User: Which surface of the Flavobacterium transcription elongation factor GreAB does this nanobody cover?

Target: MKPIVKQTDYSIITNIIQSLPYYKKTKEVELMLEELKKAYIIPDDDIKADIIQMYSRFEVEDVDSKKTFTLSITPPEMADFKEKKISIFSPLAVGLFGYGKGMTVEWMLPGGFKKLYIKSVFLQQAVK

Starting nanobody: QVQLQESGGGLVQAGGSLRLSCAASERTISIYDMGWFRQGPGKEREFAAAISSDGDGTYYADSVKGRFTISRDNDKNTVYLQMNSLKPDDTAVYYCAALRRTVIDPDGKVSDNNYWGQGTQVTVSS

Advisor: It covers a charged helix running from target K27 to K38, a neighboring patch around G95 and Y99, and the strand and loop from G102 to G112, and it also reaches target M1. Numbering is sequential along each chain, not by an antibody scheme. All structures and binding outcomes here are computational predictions, and none has been measured.

User: What does R101P in CDR3 do?

Advisor: R101P is expected to enhance affinity greatly, and it becomes the parent sequence. The arginine forms a salt bridge with target E35, hydrogen-bonds to the V94 backbone and lies against G95, Y99, V105 and W107. Proline keeps only G95 and W107, and binder R27 and Y32 lose their links to target E34. Lost contacts don't explain a gain, but the compact ring may suit this patch and stiffen the loop.

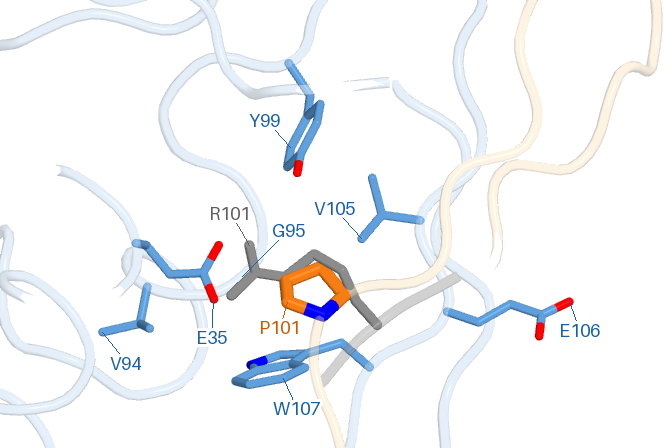
Binder R101P near target E35, G95, Y99 and W107, with the old side chain gray, the new one orange and target residues blue. Dashes in these pictures mark polar contacts in a single prediction; a bond that most other predictions lack is treated as absent in the text.

User: And adding D33N in CDR1?

Advisor: D33N comes out ahead in the prediction and is carried forward. Both side chains rest on target M108, where a neutral amide may be easier to bury than a charge. Elsewhere, binder R27 regains its salt bridge with target E34, binder P101 reaches target Y99, and binder V103 meets target M1.

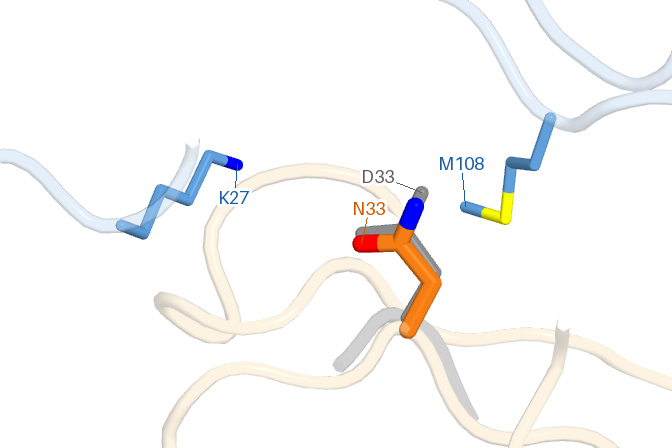
Binder D33N with target K27 and M108.

User: How about I104V in CDR3?

Advisor: I104V leaves predicted affinity about the same, so the parent sequence stays. Valine gives up isoleucine's packing against target T104 but keeps the backbone hydrogen bond to it. That suggests the main-chain pairing matters more than the extra carbon.

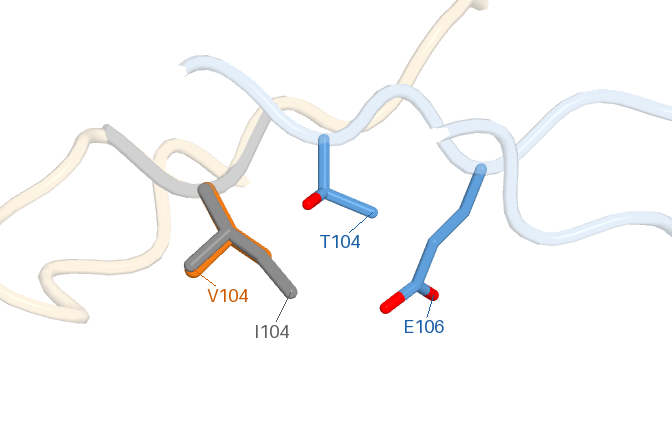
Binder I104V beside target T104 and E106.

User: What happens with S30R in CDR1?

Advisor: S30R is expected to enhance affinity and joins the parent sequence. Serine has no consistent partner, whereas the long, positive arginine forms a salt bridge with target E30. Binder R27 now pairs with that glutamate too, so better charge matching along the helix is a likely reason.

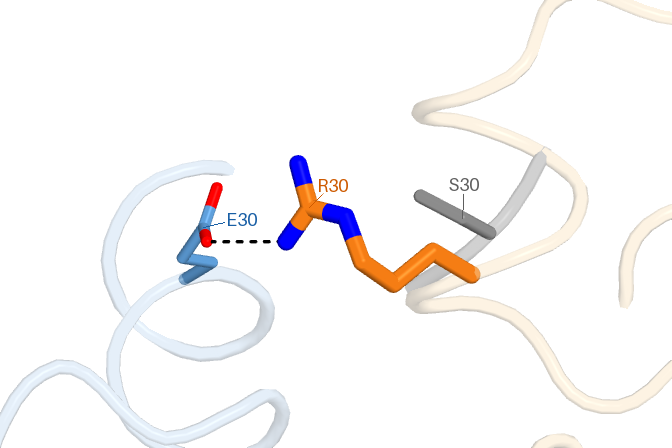
Binder S30R with target E30.

User: What about P106V in CDR3?

Advisor: P106V comes out level in the prediction and is not kept. Valine sits against target G102 as proline does, though binder V103 loses touch with target M1. Either small nonpolar residue seems to serve here.

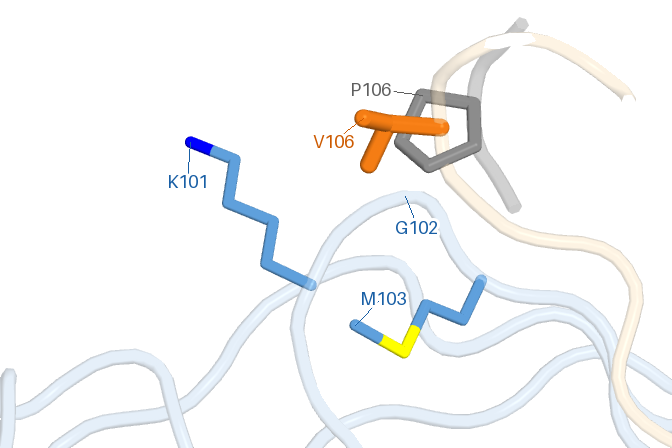
Binder P106V near target K101, G102 and M103.

User: What if P101R puts the CDR3 arginine back?

Advisor: P101R comes out far behind in the prediction, so proline stays. Arginine retains the contacts with target G95, Y99 and W107 and restores those with E35, V94 and V105, while binder N113 loses its hydrogen bond to the target M1 backbone. Burying a large, flexible, charged side chain may cost more than the salt bridge repays.

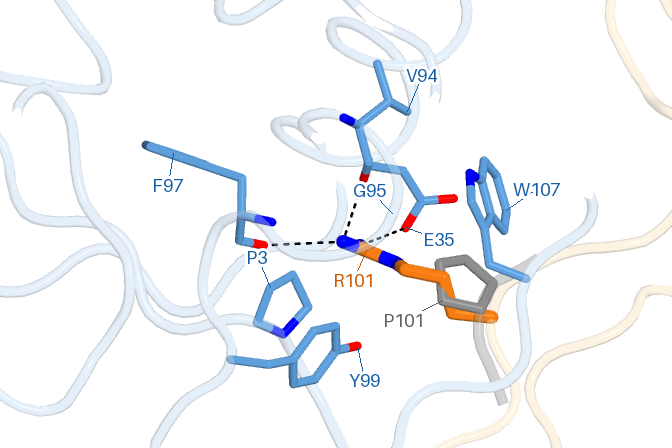
Binder P101R among target E35, V94, G95, Y99 and W107.

User: How does V103H in CDR3 fare?

Advisor: V103H is expected to reduce affinity sharply and is dropped. Valine nestles among target M1, Y99 and M103. Histidine exchanges M103 for target V105 and a hydrogen bond to the G95 backbone. Other contacts shift too: binder Y32 and R100 engage target E34, but binder P101 leaves target Y99, and salt bridges to target K27 and E30 are lost. The larger ring may change how the nanobody sits.

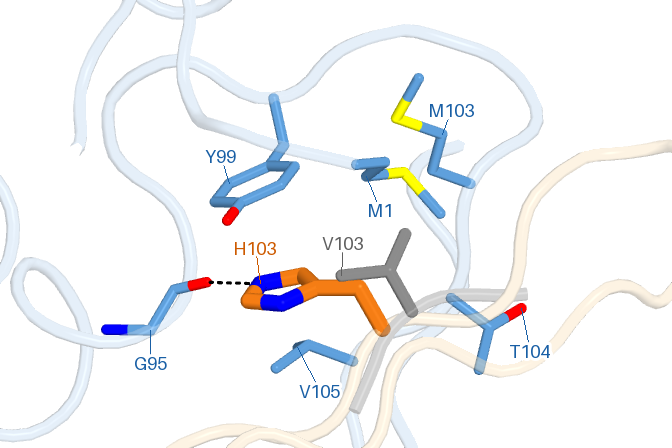
Binder V103H with target M1, G95, Y99, M103 and V105.

User: And I31F in CDR1?

Advisor: The I31F variant falls behind in the prediction and is set aside. Isoleucine spans target K27, E30 and L31, while phenylalanine meets only E30. Binder R27 also loses its salt bridges to target E30 and E34, suggesting that the broad ring fits poorly against the helix.

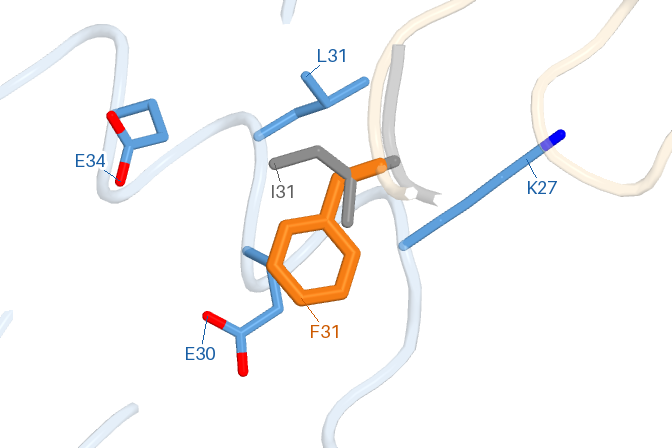
Binder I31F beside target K27, E30, L31 and E34.

User: What does V103R do in CDR3?

Advisor: V103R comes out far behind in the prediction, and valine stays. Arginine keeps target Y99 and adds a salt bridge to E35 and hydrogen bonds to the V94 and G95 backbones, but abandons M1 and M103. Binder A50, L99 and P101 also lose packing contacts. The polar gains apparently cannot offset a disturbed nonpolar fit.

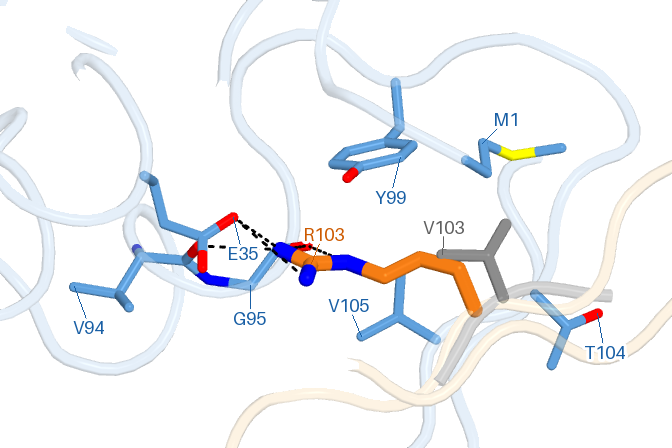
Binder V103R near target M1, E35, V94, G95 and Y99.

User: And V103W at the same position?

Advisor: V103W is expected to reduce affinity greatly and is not kept. Tryptophan holds on to target Y99 and M103 and trades M1 for V105, while binder N113 loses its bond to the target M1 backbone. Hydrophobicity alone seems insufficient, and the ring is probably too bulky.

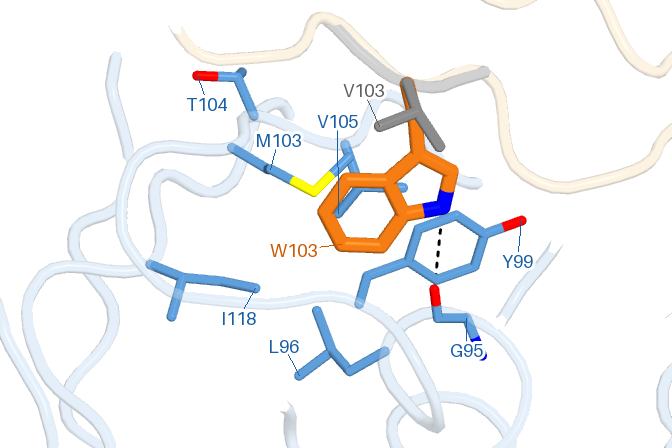
Binder V103W with target G95, Y99, M103 and V105.

User: What about A50W in CDR2?

Advisor: The prediction puts A50W behind, so alanine remains. Alanine touches target M108 and F113, but tryptophan touches only M108. Binder F47 also parts from target F113, and binder R27 from target E30. A small residue may leave room for the target's nonpolar side chains to settle against the nanobody.

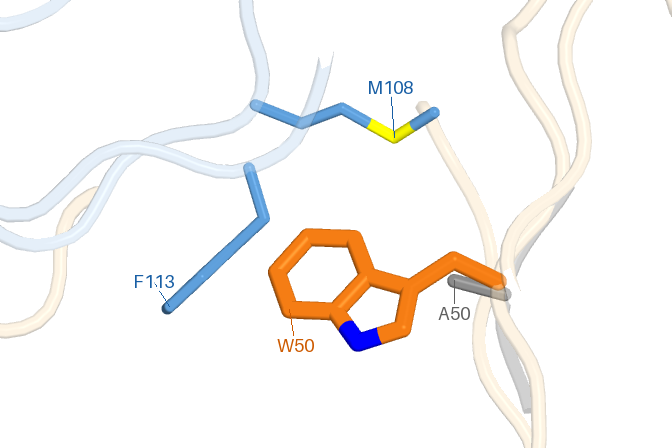
Binder A50W beside target M108 and F113.

User: How does Y59N in CDR2 compare?

Advisor: Y59N is expected to leave affinity essentially unchanged, and the parent sequence stands. Tyrosine lies against target M108 and G112 and hydrogen-bonds to the P110 and G112 backbones. Asparagine instead contacts target F113, which separates from binder F47, A50 and L99. The contacts don't explain why so much change costs so little.

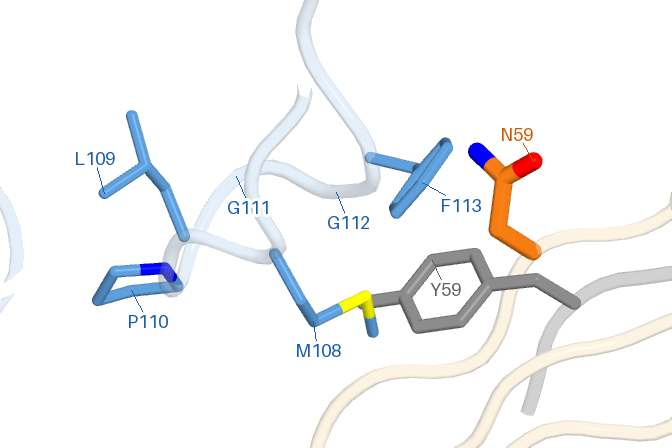
Binder Y59N near target M108, P110, G112 and F113.

User: What happens with V103Y in CDR3?

Advisor: V103Y lands far behind in the prediction and is discarded. Tyrosine keeps target M1 and Y99, reaches V105 and bonds to the G95 backbone, but loses M103. Binder P101 comes away from target Y99, and binder S111 loses its hydrogen bond to target M1. As with histidine, arginine and tryptophan, excess size is the likely problem.

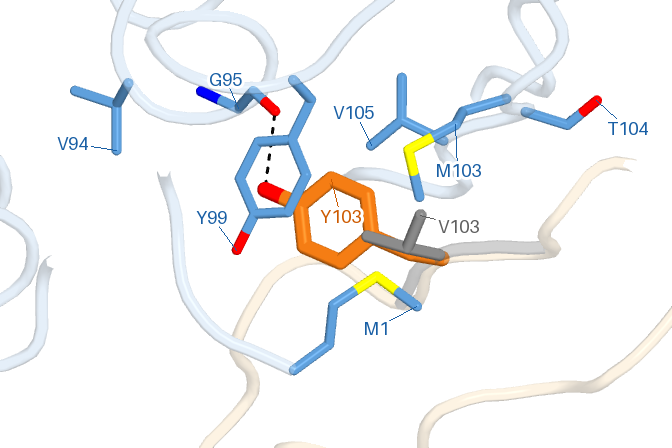
Binder V103Y among target M1, G95, Y99, M103 and V105.

User: And I31A in CDR1?

Advisor: I31A is expected to reduce affinity, so isoleucine stays. Alanine still touches target E30 and L31 but no longer reaches K27, and binder R27 loses its salt bridges to the helix. With phenylalanine also behind, a medium-sized branched side chain appears to fit better than either extreme.

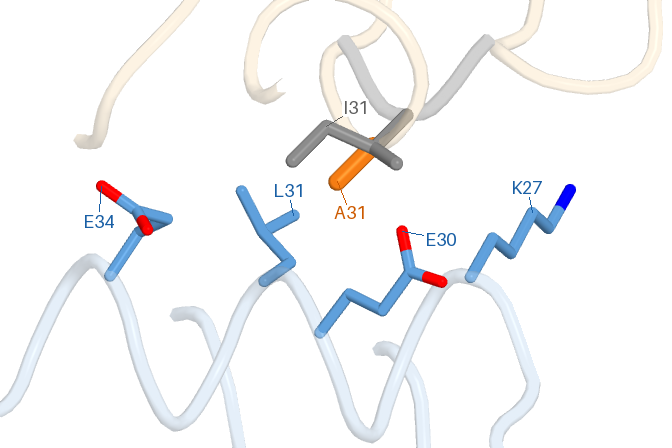
Binder I31A with target K27, E30, L31 and E34.

User: What does D105N in CDR3 do?

Advisor: D105N makes no clear difference in the prediction and is not adopted. Both side chains only graze target M1, G102 and M103, although binder V103 slips off target M1. The charge here seems to contribute little.

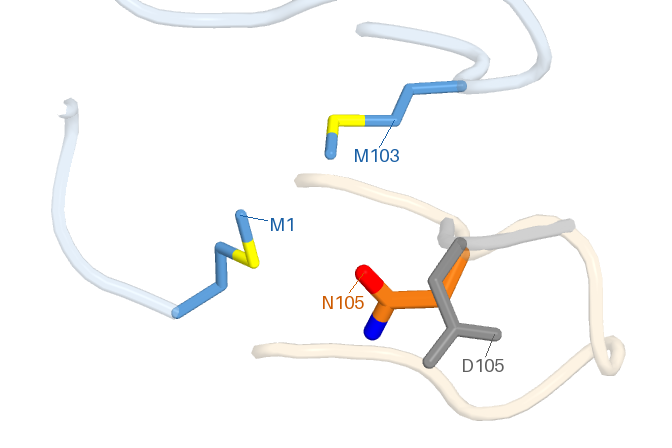
Binder D105N near target M1 and M103.

User: How about Y32L in CDR1?

Advisor: Y32L is expected to reduce affinity steeply, and tyrosine is retained. Tyrosine leans on target L31, which leucine hardly reaches, and binder R27 loses its salt bridges with target E30 and E34. The aromatic ring may help position CDR1 along the helix.

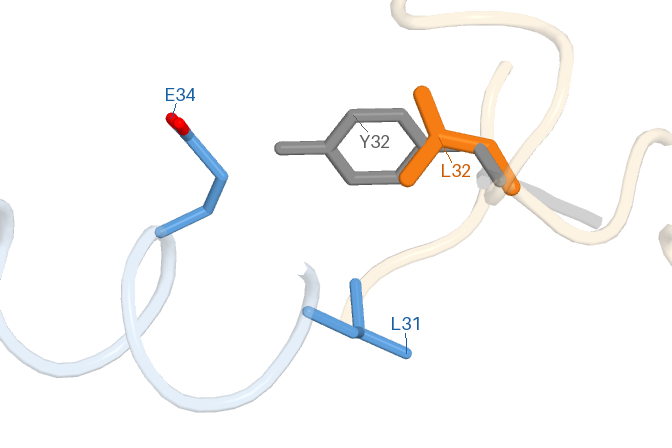
Binder Y32L beside target L31 and E34.

User: And P101G in CDR3?

Advisor: P101G comes out far behind in the prediction and is rejected. Proline presses against target G95, Y99 and W107, while glycine merely brushes E106 and W107. Binder N113 gains a hydrogen bond to target Y99, and binder S53 loses one to target K27. Simply removing arginine therefore seems insufficient, and proline probably contributes both packing and rigidity.

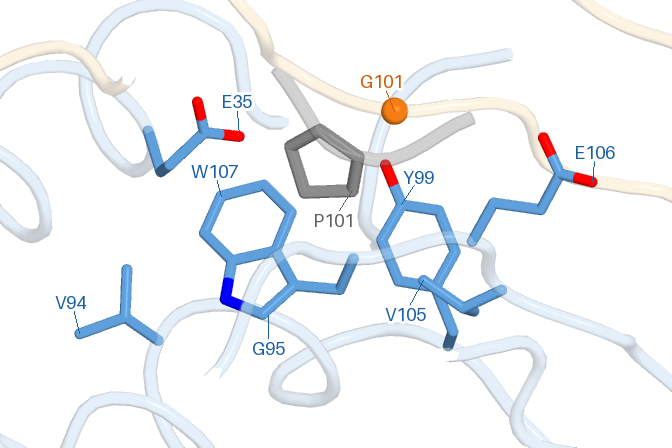
Binder P101G with target G95, Y99, E106 and W107.

User: Which design is best overall?

Advisor: The S30R/D33N/R101P variant comes out far ahead of the starting nanobody in the prediction, and its interface is modelled with confidence.

Its sequence is: QVQLQESGGGLVQAGGSLRLSCAASERTIRIYNMGWFRQGPGKEREFAAAISSDGDGTYYADSVKGRFTISRDNDKNTVYLQMNSLKPDDTAVYYCAALRPTVIDPDGKVSDNNYWGQGTQVTVSS

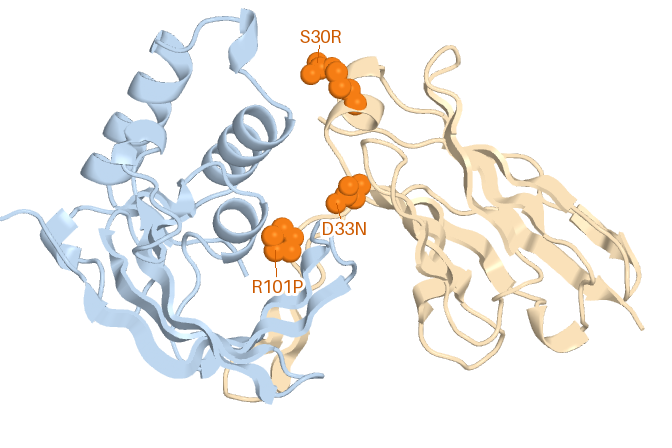
The whole complex, with the target pale blue, the binder pale orange and the S30R/D33N/R101P side chains as orange spheres.

User: What does this target want from a binder?

Advisor: The predictions favor compact nonpolar side chains in CDR3: binder P101 against target G95, Y99 and W107, and binder V103 against target M1, Y99 and M103. Alongside them, binder T102 and I104 pair their backbones with target E106 and T104.

Along the helix, they favor binder I31 and the aromatic Y32 on target L31, and a positive R30 facing target E30. Binder R27 often loses its salt bridges in variants that fall behind, though no edit tests it directly. Near target M108, they prefer a neutral N33 and a small A50 on the binder. Binder positions 59, 104, 105 and 106 tolerate the edits tried.

They disfavor arginine or glycine at binder 101, large residues at 103, tryptophan at 50, phenylalanine or alanine at 31, and leucine at 32. Around target Y99, a close fit appears to count for more than added hydrogen bonds or salt bridges.